# A nanobody against bacterial VapC, change by change

The surface our nanobody covers on the bacterial ribonuclease VapC is mostly helical, with hydrophobic side chains set among acidic and basic ones. The structures here are models, so every effect on binding is a prediction and not a measurement.

Here is the target: MSDVLVDTSVWLEFFRVRDSPYAAALDQLLEEERVCTSNLIKAEIIPGARTPRQFRELKDYFDALPLAKEPTSLWEEIIDVQFRLKRMGINGISIPDLMIAVVANAAGKAIFTKDNDFRLIQRGLPVTLLEHPT

And here is the starting nanobody: QVQLQESGGGLVQAGGSLRLSCAASGTILSIPSMGWYRQAPGKERELVASIYLGISIKYADSVKGRFTISRDNAKNTVYLQMNSLKPEDTAVYYCAVLDLRLILSGLSRRYWGQGTQVTVSS

Folding the sequences together gives this model.
Amino acid sequence: MSDVLVDTSVWLEFFRVRDSPYAAALDQLLEEERVCTSNLIKAEIIPGARTPRQFRELKDYFDALPLAKEPTSLWEEIIDVQFRLKRMGINGISIPDLMIAVVANAAGKAIFTKDNDFRLIQRGLPVTLLEHPT
Amino acid sequence: QVQLQESGGGLVQAGGSLRLSCAASGTILSIPSMGWYRQAPGKERELVASIYLGISIKYADSVKGRFTISRDNAKNTVYLQMNSLKPEDTAVYYCAVLDLRLILSGLSRRYWGQGTQVTVSS
């Protein structure tokens, strides 16, 4: 079951760094068939390919993953969550991070990320964060 | 380093079947993309079938419906079942592994087997 949405920060480490605890954890999730992706994450990663061949290889790779779809209410939810966070004194949360959180919450997925902003987002949206095993 | 060992090639009459195997060993991270390529005399090497993440499968148009790729994760082995073989399937068949783990650092690697000959007689 594809119950984990892996965000861009972890994917970038997976594709750039040989010896990483995050990359090792992602490998395990992939073996367990637990990984899904989103359109935003694909759009952030795939263009980073350096050649047309690598571009096709990355695209085929991500097209193989289950997709967590954006809810039709995506933009209304982003607006509502951002407002709730600001009323709590939490400023500076990016729209891309909110998109990831809203998509994961709507699809019932946990988020695997290196970005600490998701712990702040949890105060305004009931997303689950996957703990990195050490 | 990844090592690939192919087997299962041979001579077969048109309409027959063959099953190719490719066992991967060495420093392999979980669930590489694996596939089969072929090269006929005087032609360029072409993709036949690939399996991404152990679940997503892609075929060349010329083999769809006749060839089936599969993978045994426990043995780190990929298979190509070739049915309804035609003389135009005659080629050296190569197993390949694509390690994408450093692709954004420009260090991704494609590893090749030695090849196995498939000959389809009329």

Numbering runs sequentially along each chain, not by an antibody scheme. At the outset, the binder's CDR3 lies along target residues F14 to R18, while CDR2 rests on target D60, Y61, A64 and L65. We compare each mutant with the incumbent, the best design so far.

## 1. Y52F and R110W

With Y52F in CDR2 and R110W in CDR3, predicted affinity is lower. Phenylalanine still lies against target D60 but lacks the hydroxyl that hydrogen-bonded to it. Tryptophan replaces a salt bridge to target E57 with a hydrogen bond and packing on E57 and R53. Binder R101 also loses its backbone-directed hydrogen bonds. Either change could be responsible.

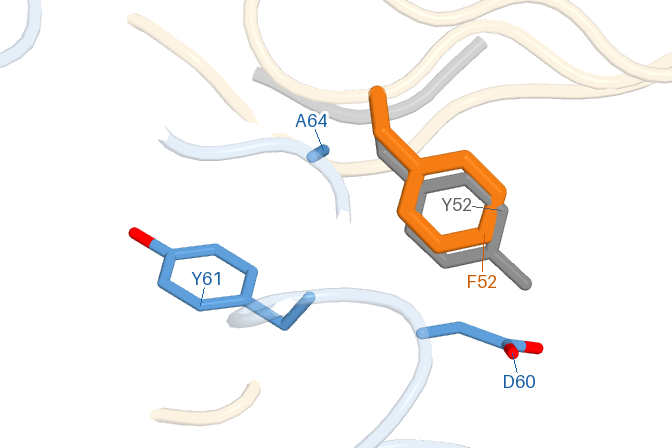
Y52F beside target D60, Y61 and A64, with the old side chain gray, the new one orange and the target's residues blue. The close-ups each come from a single predicted structure, whose polar contacts are dashed; some don't hold up in repeat predictions, and the text doesn't count them.

## 2. Y52R and L102M

Computed binding goes down when Y52R is paired with L102M in CDR3. Previously the tyrosine bonded to target D60 and the leucine lay across target R16, V17 and R18. The mutant cannot be placed reliably on the target, so its contacts offer no explanation.

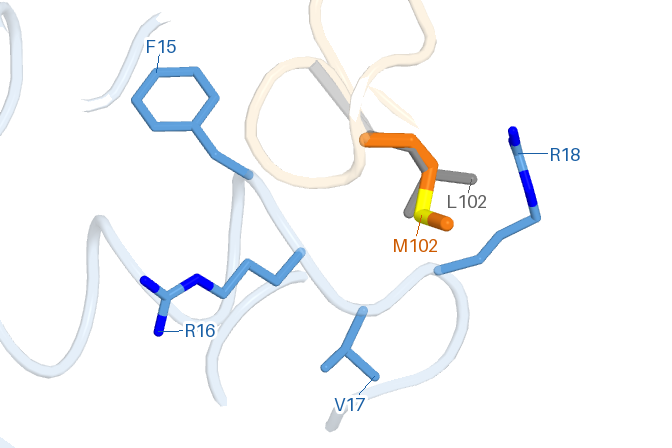
L102M with target F15, R16, V17 and R18.

## 3. I31R

I31R, in CDR1, leaves predicted affinity about the same. Isoleucine only grazes target L30 and E31, whereas arginine forms salt bridges with target E31 and E33. Meanwhile binder R101 loses its bridge to target D27, which may cancel the gain. We keep the incumbent.

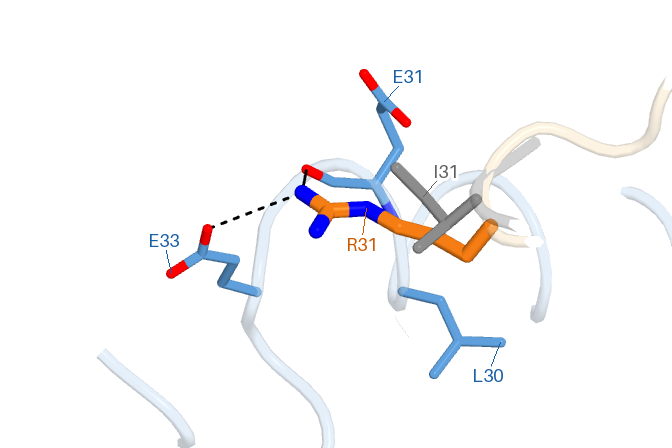
I31R near target L30, E31 and E33.

## 4. L102G

For L102G, computed binding holds roughly steady. The leucine's packing on target R16 to R18 disappears, and glycine makes backbone hydrogen bonds with target F14 and F15. Binder D99 gains a salt bridge to target R18, while binder R101 loses its link to D27. The side chain seems dispensable, but the change is not kept.

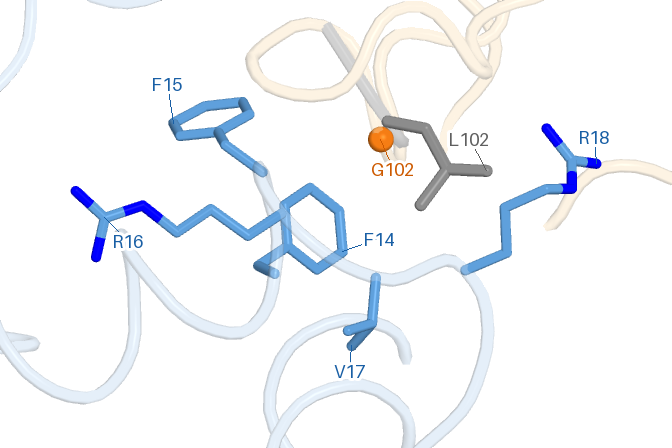
L102G alongside target residues F14 to R18.

## 5. L29T

Predicted affinity is essentially unchanged by L29T in CDR1. Leucine just brushes target D27, and threonine has no consistent contact, as we might expect at the rim. Binder Y52 loses its hydrogen bond to target D60 at no evident cost. The starting design stays.

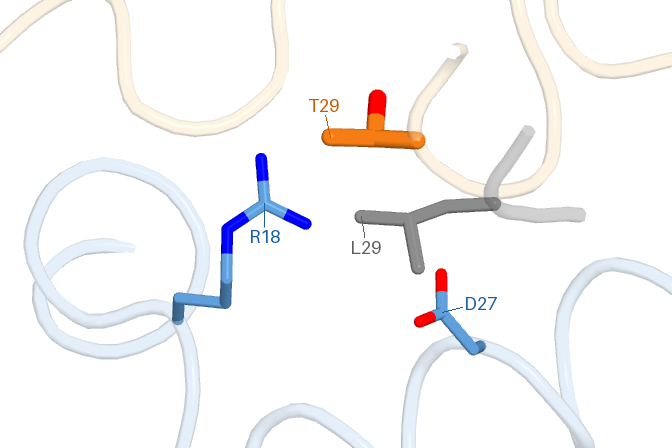
L29T near target R18 and D27.

## 6. R101H and S105T

Two CDR3 changes, R101H and S105T, give lower predicted affinity. Arginine reaches target D27 and the backbone of F14 and R18. The shorter, mostly neutral histidine keeps the packing on F14 but bonds only to the backbone of target V17. Threonine rests on target R16 without serine's hydrogen bond. Both positions give up polar contacts, and we cannot separate their effects.

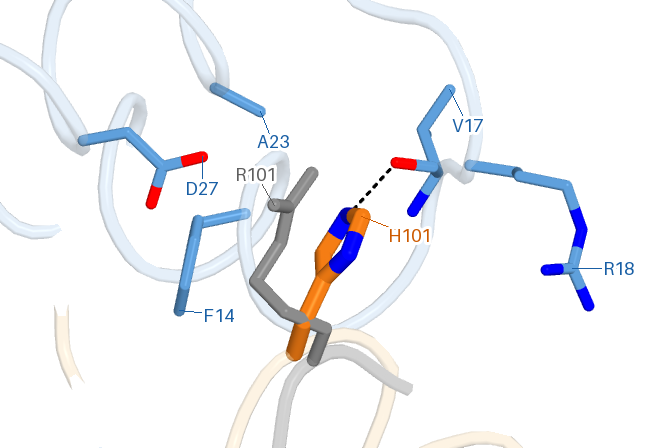
R101H among target F14, V17, R18, A23 and D27.

## 7. I31R and L107E

Combine I31R with L107E in CDR3, and computed binding goes up. Arginine packs against target E31 and forms a salt bridge with it. Glutamate only skims target Q54, where leucine had no stable contact, and CDR2 rearranges around target Y61. Since I31R alone was neutral, L107E appears to matter, alone or in combination, though its contacts do not show why. Both changes enter the incumbent.

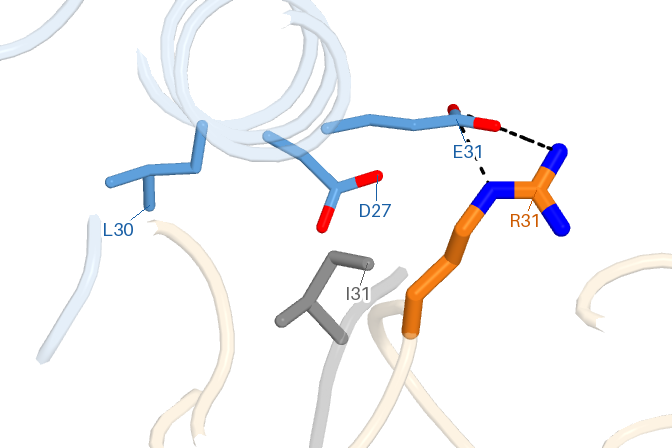
I31R beside target D27, L30 and E31.

## 8. I103L and S108E

The CDR3 pair I103L and S108E lowers predicted affinity. Leucine preserves the backbone bond to target F15, but its packing shifts from F15 to target Q54 and L58. Glutamate adds a salt bridge to target R53, which serine hardly reached. Isoleucine's shape may suit F15 better, but the changes are not tested separately.

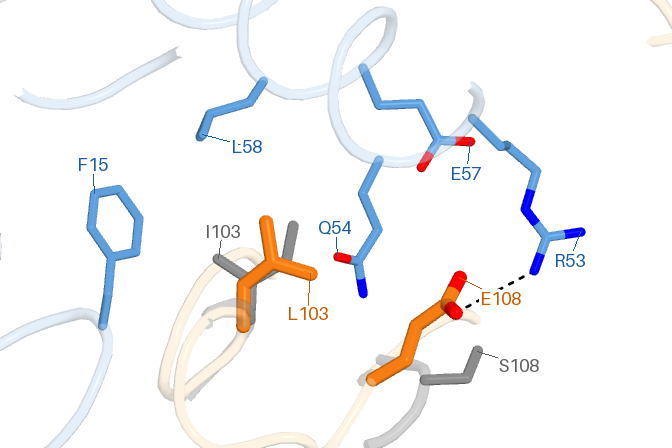
I103L and S108E with target F15, R53, Q54, E57 and L58.

## 9. L29S and L102G

Computed binding goes up with L29S and L102G together. Serine, like the leucine before it, makes only glancing contact, but neighboring binder S30 now hydrogen-bonds to target D27 and packs on E31. Glycine sheds the packing on target R16 to R18 and keeps a backbone bond to F14. L102G was neutral earlier, so perhaps the small serine lets CDR1 settle closer, although threonine alone did not help. We carry both forward.

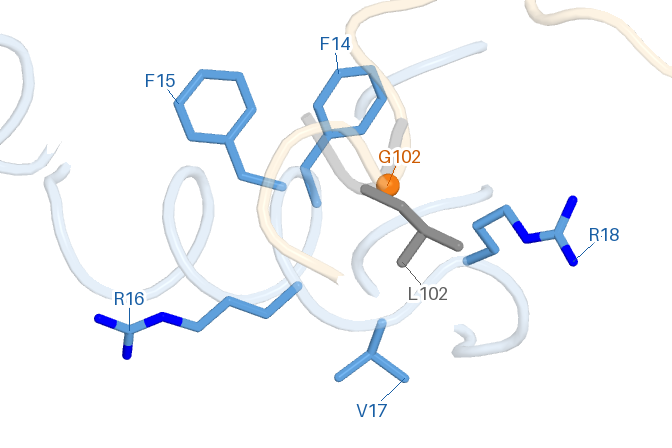
L102G against target F14, F15, R16, V17 and R18.

## 10. G102F and S105H

With G102F and S105H in CDR3, predicted affinity is much lower. In the incumbent, glycine bonds to the backbone of target F14, and serine sits lightly by target F15 and R16. The mutant has no dependable binding arrangement. Two rings might crowd this close approach, but that is a guess, since leucine fitted at 102.

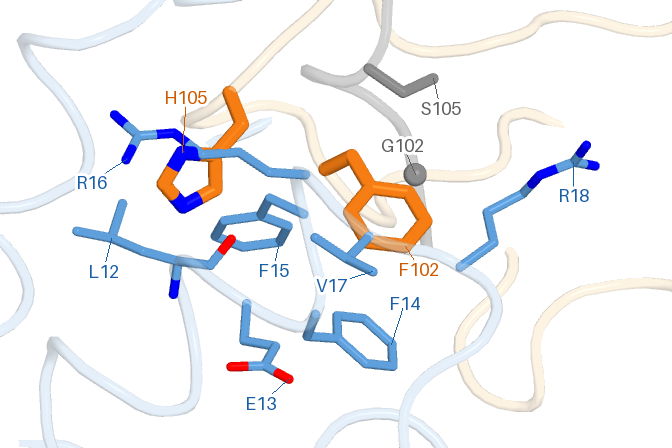
G102F and S105H, laid onto the earlier design's pose, with target residues L12 to R18.

## 11. E107Q

E107Q sends computed binding down. By now, binder E107 has a salt bridge with target R18. Glutamine is nearly the same size but uncharged, and merely packs there. Binder D99 picks up a bridge to R18, apparently without making up the loss. This single change suggests that the charge at 107 matters.

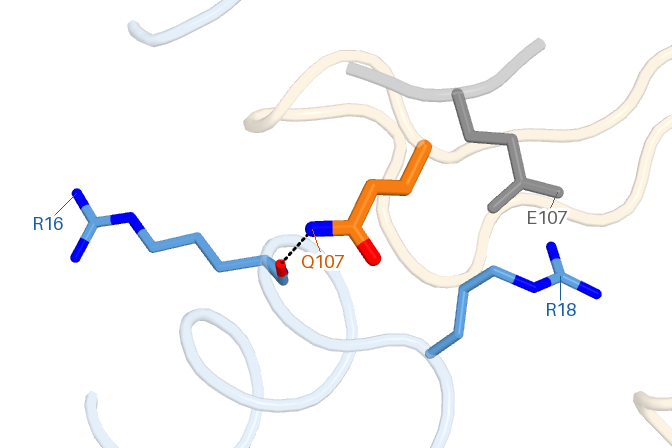
E107Q near target R16 and R18.

## 12. R110E

Predicted affinity is higher after the charge reversal R110E. Arginine bridges to target E57 but also sits close to the positive target R53. Glutamate turns that likely repulsion into a salt bridge. Binder Y37, in the framework, gains a hydrogen bond to R53, and binder Y52 gains one to E57, so that acid still has a partner. This mutant becomes the incumbent.

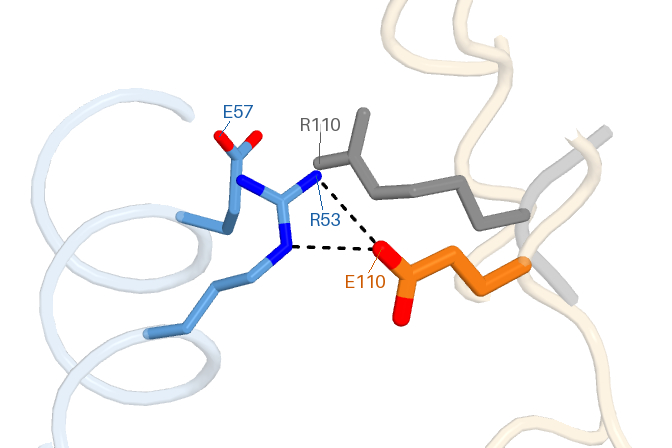
R110E with target R53 and E57.

## 13. S29Y and L100W

Computed binding goes down sharply for S29Y in CDR1 with L100W in CDR3. Tyrosine reaches target R18, where serine only grazed D27. Tryptophan adds target F14 and E57 to leucine's contacts with F15, L58 and Y61. Yet binder S30, R31 and Y37 each lose a hydrogen bond. The added bulk may displace these neighbors, though we cannot say which ring is responsible.

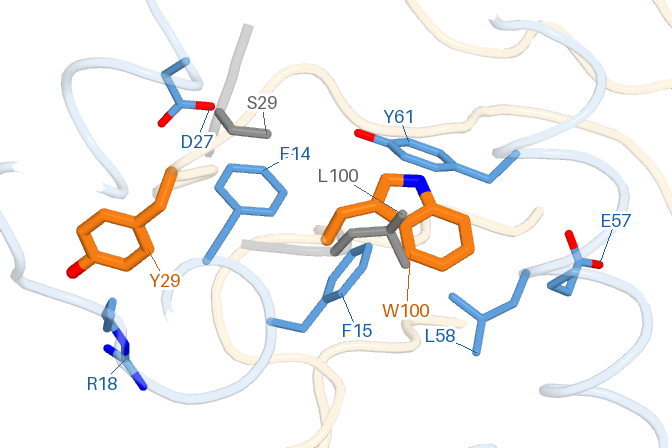
L100W and S29Y with target F14, F15, R18, D27, E57, L58 and Y61.

## 14. R31Y

R31Y makes predicted affinity much lower. Tyrosine retains the packing on target L30 and E31, but the salt bridge to E33 and the hydrogen bonds to E31 and Y61 are gone. Binder S30 loosens too. Arginine made little difference when first tried, so CDR1 seems to depend on it in this later setting.

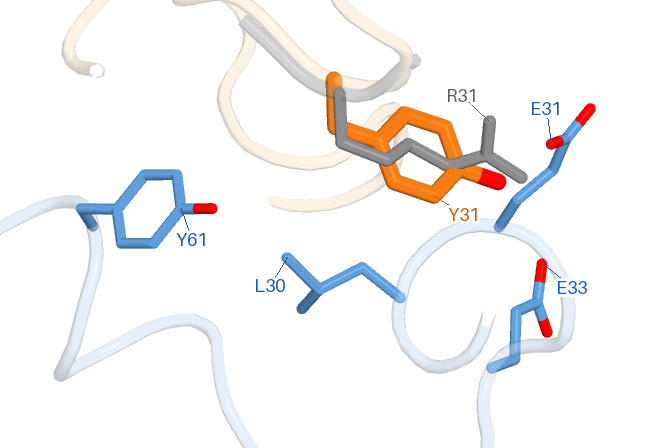
R31Y among target L30, E31, E33 and Y61.

## 15. R101S

With R101S, computed binding goes down steeply. Arginine packs on target F14, R18 and A23, bonds to the backbone of R18 and bridges to D27. Serine touches only target R16, and the nanobody adopts a different pose. Earlier mutants lost the D27 bridge without penalty, so the arginine's reach and combined contacts probably matter more than that one pair.

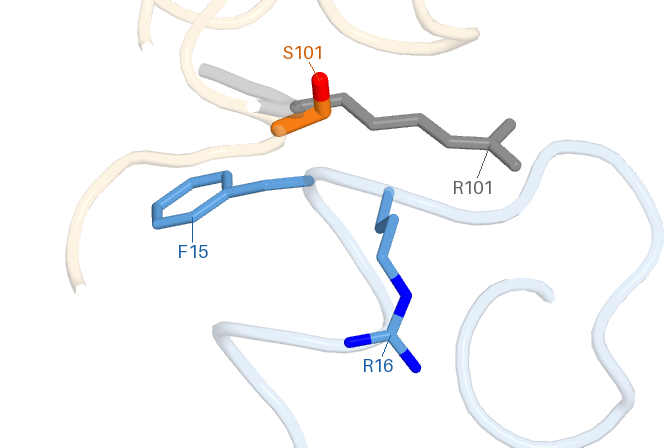
R101S with target F15 and R16, the old binder laid onto the new pose.

## What this target wants

The best design is mutant 12, carrying L29S, I31R, L102G, L107E and R110E. Its predicted affinity is much higher than at the start, and its interface is modeled with confidence.

Its sequence is: QVQLQESGGGLVQAGGSLRLSCAASGTISSRPSMGWYRQAPGKERELVASIYLGISIKYADSVKGRFTISRDNAKNTVYLQMNSLKPEDTAVYYCAVLDLRGILSGESREYWGQGTQVTVSS

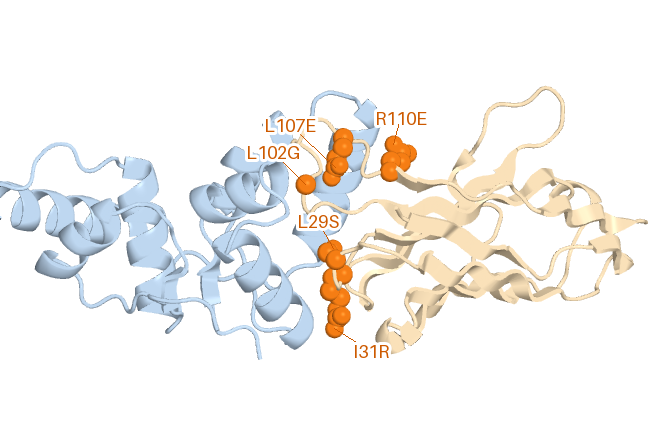
The whole final complex, with the target pale blue, the binder pale orange and the side chains that differ from the start as orange spheres.

The predictions favor a CDR3 whose residues G102, I103 and L104 pair backbone to backbone with target F14 and F15. Aliphatic side chains at binder 100 and 103 cover target F15, while binder Y52 and L53 cover the helix around target Y61, with the tyrosine also bonding to E57 and D60.

Around this core, they favor matched charges: arginine at binder 101 reaching target D27, arginine at 31 by target E31 and E33, and glutamates at 107 and 110 facing target R18 and R53. Small residues at binder 29 and 102 do well together.

They argue against shortening binder R101, removing the charge at 31 or 107, or placing a positive charge beside target R53. Rings at binder 29, 100, 102 and 105 also look risky, although these are tested only in pairs. An added contact is no guarantee of higher predicted affinity, so always check what its neighbors give up.